Designing a nanobody against a BTB domain-containing protein

Our target is a BTB domain-containing protein from the bony vertebrates (Euteleostomi), possibly just one domain of it, and our binder is a nanobody. Every structure and binding effect here comes from computation, with nothing measured.

Target sequence: PASHASREIVELNVGGQVYVTRRCTVVSVRDSLLWRMFSQQQPSELPRDSKGRFFLDRDGFLFRYILDYLRDLQLVLPEHFPERSRLQREAEYFQLPDLARPVKLDQGLHSEHVRLM

Starting design: QVQLVESGGGLVQAGDSLRLSCAASGRLLFLYTIAWFRQAPGKEREFVAAIRWFNGKTYYADSVRGRFTISKDNAKNTVNLRMNSLKSEDTAIYYCAAGNILLSRNYYDPNSYNYWGQGTQVTVSS

This is the structural model for those sequences.
Amino acid sequence: PASHASREIVELNVGGQVYVTRRCTVVSVRDSLLWRMFSQQQPSELPRDSKGRFFLDRDGFLFRYILDYLRDLQLVLPEHFPERSRLQREAEYFQLPDLARPVKLDQGLHSEHVRLM
Amino acid sequence: QVQLVESGGGLVQAGDSLRLSCAASGRLLFLYTIAWFRQAPGKEREFVAAIRWFNGKTYYADSVRGRFTISKDNAKNTVNLRMNSLKSEDTAIYYCAAGNILLSRNYYDPNSYNYWGQGTQVTVSS
């Protein structure tokens, strides 16, 4: 079987959107769904698409914000972001409680303007 | 591969309580929603209740809300359905089912579930 070093890059197919990132990003929040999936020693049991990518049947466009959060543990959203309740549901699904809280989602809408203060 | 074995069915009187148990075995059980469905003779399989193993979130059909409680026991790998205030219309074969949450499915749709137990009979007499 392949070593852990050979899996430093992870390919995810989320509802048809392909994301390529580091394993350390994917497991950055302990006890999240992704942490549990990719901390296992048996990745062969995880669903895959026809090209071998790990498959999640979720909204791929909203996953952009999930993954961005995992990279920096901060959320930055466009000023007019009408998908807050949907993103909250995705954050809950992935078991990212800090991201799922309404206060954090509201802070994400403001963070673009005050992030560097 | 997930295997499911139901137990706890039987004959009871209207108003009684009954506890069904679903013993789950297999790898990566945390990735599954475990649900109870029921089927009365001549009727379609009907959603009863579900629990998402990973975070414990529960779902109930309107017909059983407030009377039935679904719960899980991580130590025993079991999912239980506590059925209170049973009525004659609750008479059915009760099936335990498991569906992988990564494959995103409606919890109430039996087609979202890939693994099924053999069922346990619940009969409620008046």

Numbering runs sequentially along each chain and follows no antibody scheme. The starting design is modelled with all three binding loops on the target. In CDR1, R27 hydrogen-bonds to target Q42 and joins L28 against target E45, while F30 lies on target L33, R36 and M37, and L31 also meets M37. F54 represents CDR2. In CDR3, I101 touches target L33 and Y93, and L102 and L103 gather around target P47. Each candidate is compared with the working design, the best so far, which for now is this one.

Will the target be bound less tightly after F54T? Yes, far less tightly, according to the prediction. The binder's F54 ring rests against target S32, L33, R36 and Q95, and with threonine there is no dependable pose. A small polar side chain probably cannot cover that stretch of surface, so we keep F54.

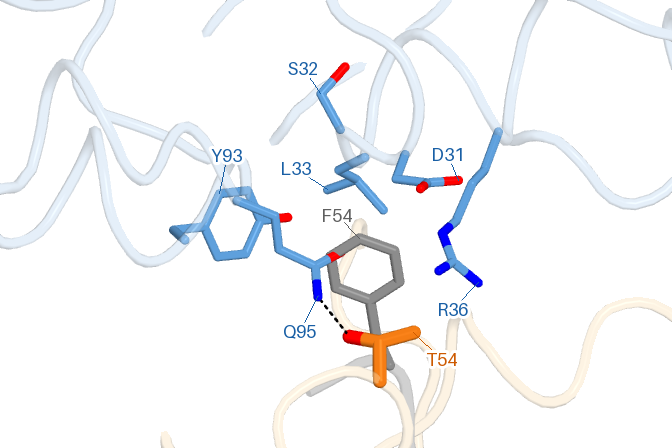
F54T beside target S32, L33, R36 and Q95, with the old side chain gray, the new one orange and target residues blue. In every panel, a dashed line is a polar contact in that particular model; a bond that most other predictions lack is treated as absent in the text.

Is it true that L102N would leave binding unaffected? No, predicted binding would rise sharply. Leucine at this CDR3 position touches target M37, P47 and L56, with a backbone-to-backbone hydrogen bond to D57. Asparagine lies along target F55, L56 and D57 and hydrogen-bonds to the backbone of both F55 and D57. Its amide can donate and accept, which plausibly suits the exposed edge of this short strand. Nearby, binder I101 trades target Y93 for P47, and binder L103 leaves P47. L102N enters the working design.

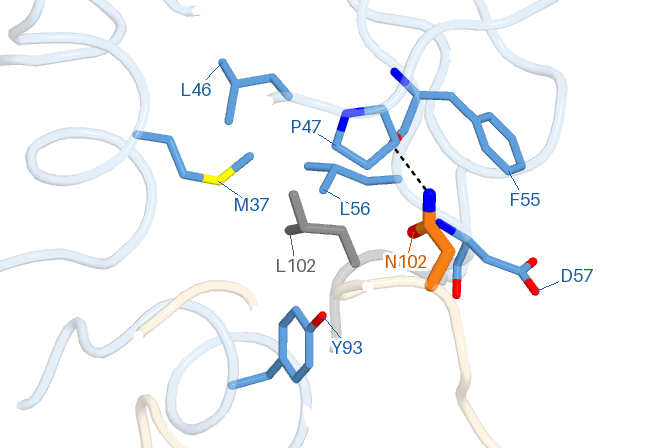
L102N with target M37, P47, F55, L56 and D57.

Is N100S expected to increase affinity? No; essentially no change is expected. N100, in CDR3, only grazes target P47, and serine makes no lasting contact. Binder R52 settles against target Y93, with no evident benefit. Either small polar residue seems acceptable at this fringe, and the working design stays as it is.

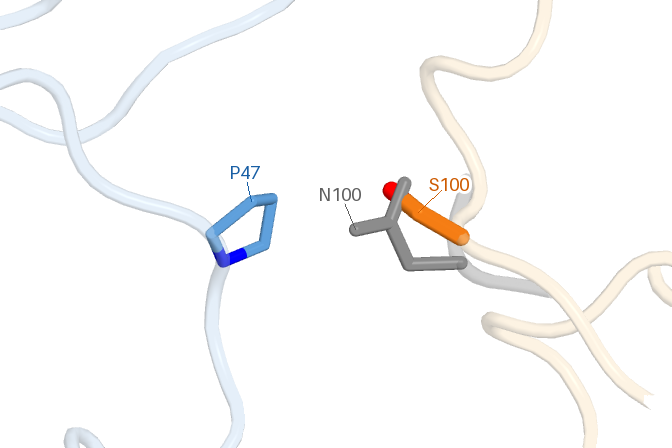
N100S near target P47.

Does S112D cost us anything in binding? No cost; modelled binding holds. This position lies late in CDR3, and neither serine nor aspartate keeps in touch with the target. The new charge presumably faces solvent, and we do not adopt it.

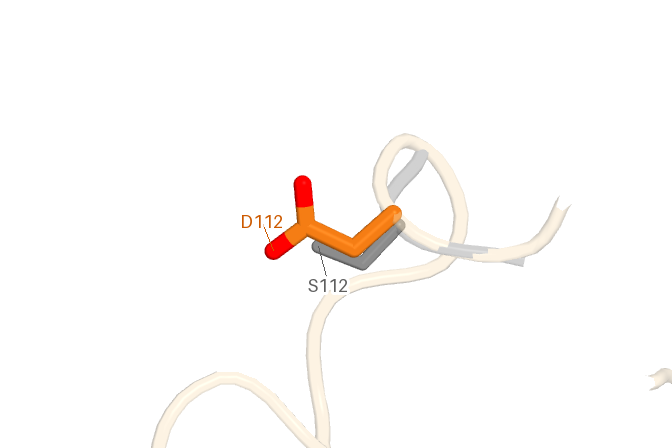
S112D, with no target residue close enough to be drawn.

How does predicted affinity change with R27Y? It falls steeply. In the working design, R27 of CDR1 lies against target E45 and forms a salt bridge with it. Tyrosine is large but uncharged, and the candidate cannot be placed reliably. Losing the charge pair is the likely reason, and arginine stays.

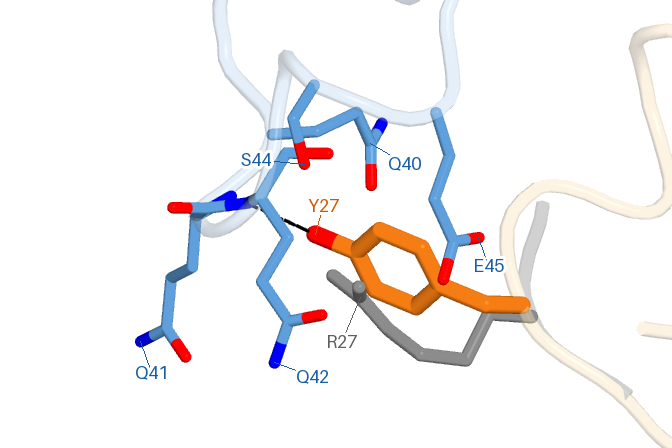
R27Y near target Q42, S44 and E45.

Will the target be bound less tightly after F30G+I101L+N102W? Yes, the prediction is much weaker binding. Glycine removes the ring that covers target L33, R36 and M37. Leucine reshapes the side chain touching target L33 and P47, and tryptophan puts a bulky ring where the amide meets the target's backbone. No convincing pose emerges. Any of these could be responsible, and we take none forward.

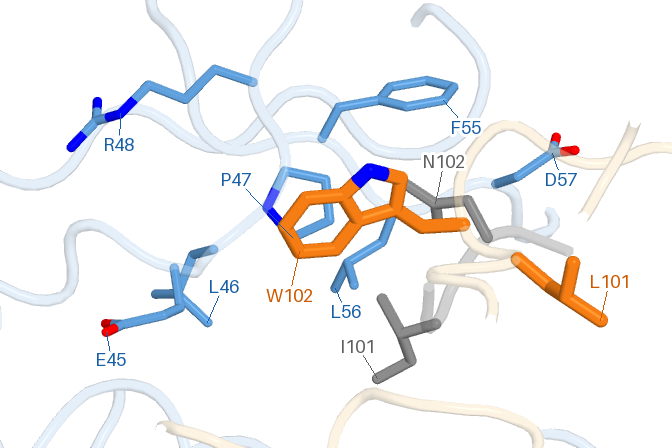
N102W and I101L laid onto the earlier pose, with target P47, F55, L56 and D57.

Is it true that R52Y+N55I+I101V would leave binding unaffected? No, computed binding would drop a long way. In CDR2, the binder's R52 and N55 only brush target Y93 and Q95 respectively, while binder I101 sits against target L33 and P47. Valine shortens that hydrophobic reach, and the other substitutions make CDR2 less polar. With no trustworthy pose and all three changed together, we cannot assign the blame. The candidate is set aside.

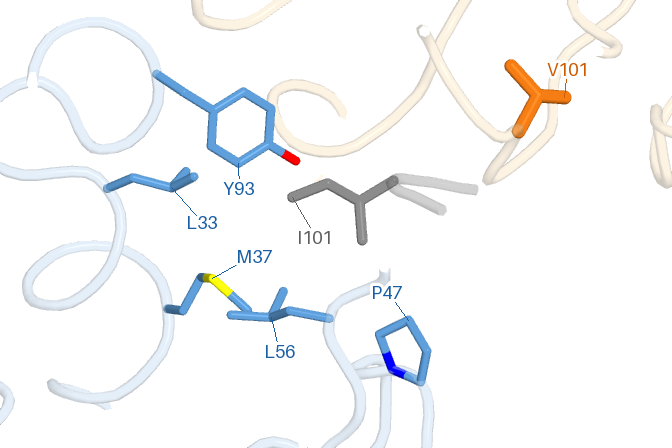
I101V laid onto the earlier pose, with target L33, M37 and P47.

Is R27N+L31P+S104P expected to increase affinity? No; a large decrease is expected. Asparagine lacks the charge that pairs with target E45. Binder L31 now rests on target E45 and L46, and S104 just reaches target D57. Prolines at those two positions would constrain CDR1 and CDR3 and remove backbone hydrogen-bond donors. The model finds no settled arrangement, the possible causes remain entangled, and the working design stands.

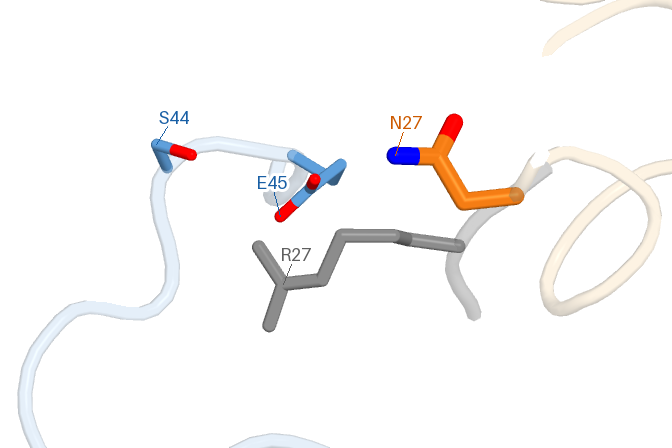
R27N laid onto the earlier pose, with target S44 and E45.

Does N102D cost us anything in binding? Yes, a great deal of predicted binding is lost. Aspartate has almost the shape of asparagine, yet the fit along target F55, L56 and D57 gives way to an uncertain pose. Its charged side chain cannot donate a hydrogen bond to a backbone carbonyl, and it would lie beside the acidic D57. Shape alone seems insufficient, so we retain N102.

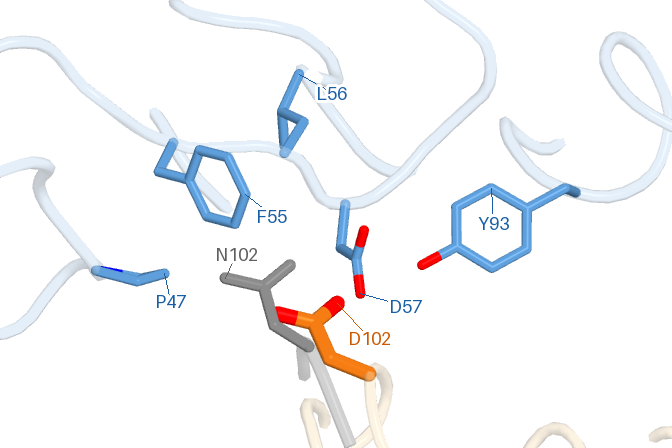
N102D with target F55, L56 and D57.

What happens to predicted affinity with F30Y? It falls heavily. The binder's F30 sits on the helical residues L33, R36 and M37 of the target, and adding just a hydroxyl leaves no credible pose. We might infer that this largely hydrophobic spot has no room or no partner for a polar tip. Phenylalanine remains.

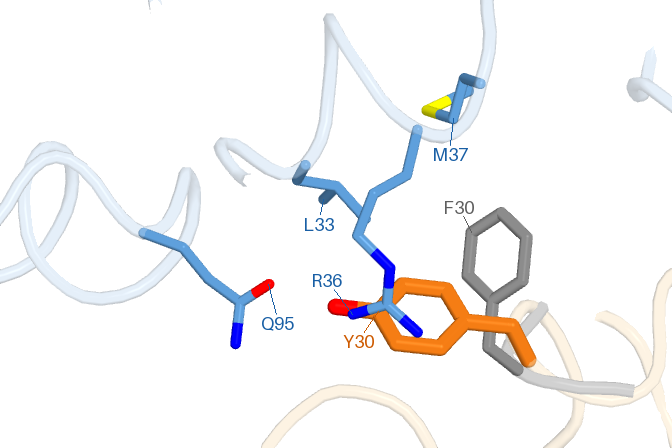
F30Y laid onto the earlier pose, with target L33, R36 and M37.

Will the target be bound less tightly after N102E? Yes, it is modelled as far less tightly bound. We no longer have a reliable pose in which to look for the hydrogen bonds to target F55 and D57. Glutamate shares aspartate's charge and lack of a side-chain donor, and it is longer too. Since uncharged leucine also does much worse than asparagine, the compact amide itself appears to matter, and we keep it.

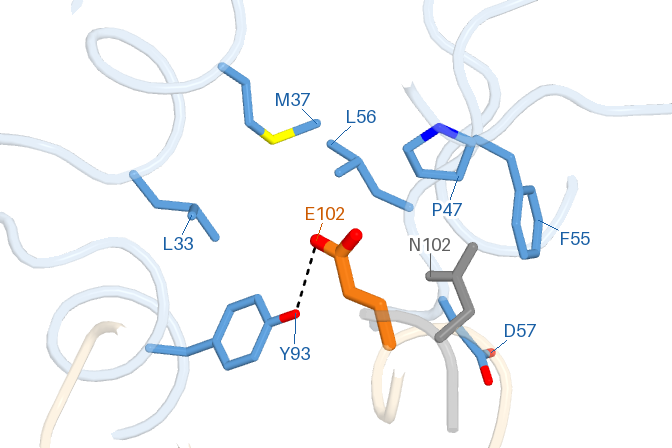
N102E with target P47, F55, L56 and D57.

Is it true that L28T+I34M+R52G would leave binding unaffected? No, predicted binding would drop markedly. Threonine shortens the CDR1 side chain lying against target E45. Binder I34 has no regular contact with the target, so methionine might act through the nanobody's own packing, while glycine at 52 could loosen CDR2 near target Y93. The pose becomes doubtful, and the contacts cannot tell us which substitution is responsible. None is retained.

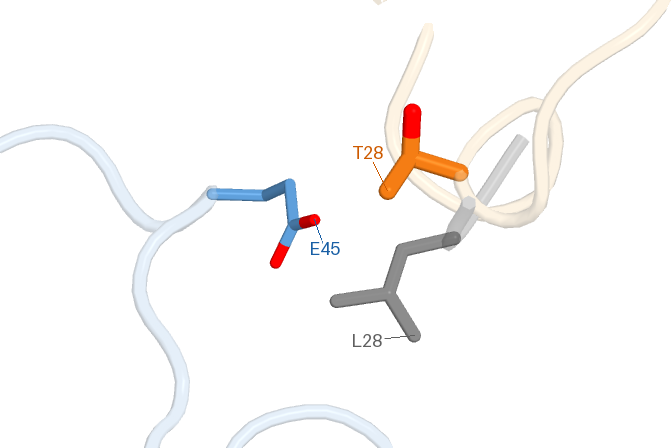
L28T laid onto the earlier pose, with target E45.

Is R27I expected to increase affinity? No; a steep decrease is expected. Isoleucine offers hydrophobic surface but no salt bridge to target E45, and no firm pose results. Aromatic and aliphatic replacements have now each fared badly alone, which suggests that arginine's charge and reach are what count. R27 stays.

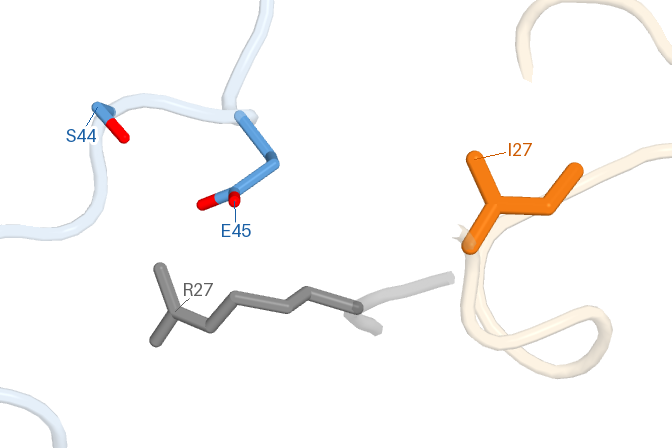
R27I laid onto the earlier pose, with target S44 and E45.

Does R27M+F54L+I101V cost us anything in binding? Yes, the computed loss is large. Methionine keeps much of arginine's length without its charge for target E45. Leucine replaces the binder's F54, which now lies on target L33, Y93 and Q95 and bonds through its backbone to Q95. Valine trims the contact with target L33 and P47. The candidate has no reliable placement, but we cannot separate these effects, and we pass it over.

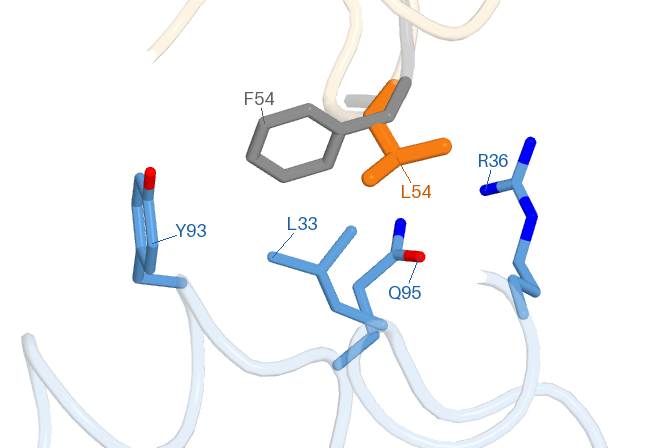
F54L laid onto the earlier pose, with target L33, R36, Y93 and Q95.

How does predicted affinity respond to N55D+N100S+S104G? It clearly rises. Binder position 55 still skims target Q95, position 100 still skims target P47, and glycine at 104 gives up a faint contact with target D57. Binder R52 gains contact with target Y93, but it also does so with N100S alone, where predicted binding is unchanged. The contacts therefore do not explain the gain, and no single substitution earns the credit. All three join the working design.

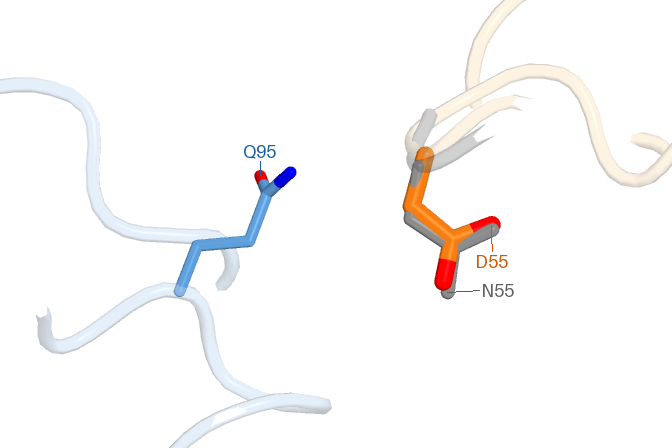
N55D near target Q95.

Will the target be bound less tightly after F30R? Yes, much less tightly in the prediction. Arginine brings a positive charge to where the ring meets target L33, M37 and the likewise positive R36, and the pose becomes unreliable. Together with F30Y, this suggests a site that prefers a wholly nonpolar side chain. We keep F30.

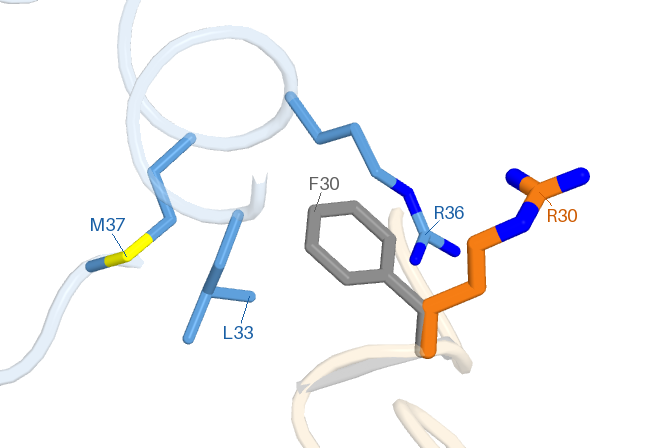
F30R laid onto the earlier pose, with target L33, R36 and M37.

The best design overall carries N55D+N100S+L102N+S104G. It is predicted to bind far better than the starting design, although its modelled interface is only moderately confident.

Final design: QVQLVESGGGLVQAGDSLRLSCAASGRLLFLYTIAWFRQAPGKEREFVAAIRWFDGKTYYADSVRGRFTISKDNAKNTVNLRMNSLKSEDTAIYYCAAGSINLGRNYYDPNSYNYWGQGTQVTVSS

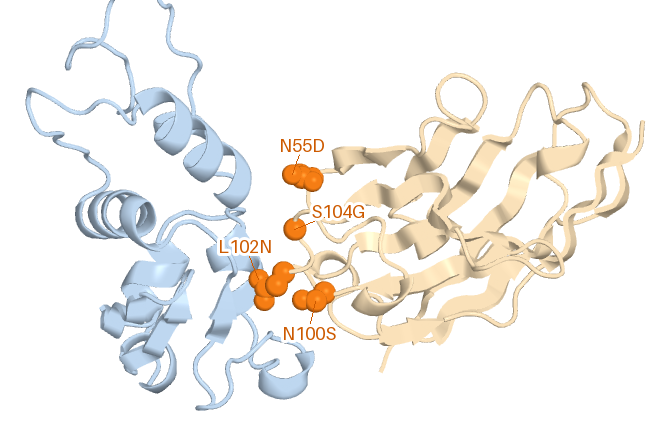
The final complex, with the target pale blue, the binder pale orange and the side chains that differ from the start as orange spheres.

So what does this target want from a binder? The predictions favor asparagine at 102, hydrogen-bonding to the backbone of target F55 and D57, and arginine at 27, paired with target E45. They favor phenylalanine at 30, over target L33, R36 and M37, and at 54, against target L33, Y93 and Q95. Binder L28, L31 and I101 add hydrophobic contact around target E45, L46 and P47, though none is tested alone. At the margins, the binder's D55, S100 and G104 are favored as a set, and position 112 tolerates aspartate. Binder R52 touches target Y93 but also lies close to the like charge of target R58, and its own contribution is unresolved.

The predictions argue against leucine or an acid at 102, an uncharged side chain at 27, a hydroxyl or positive charge at 30, and shrinking the ring at 54 to threonine.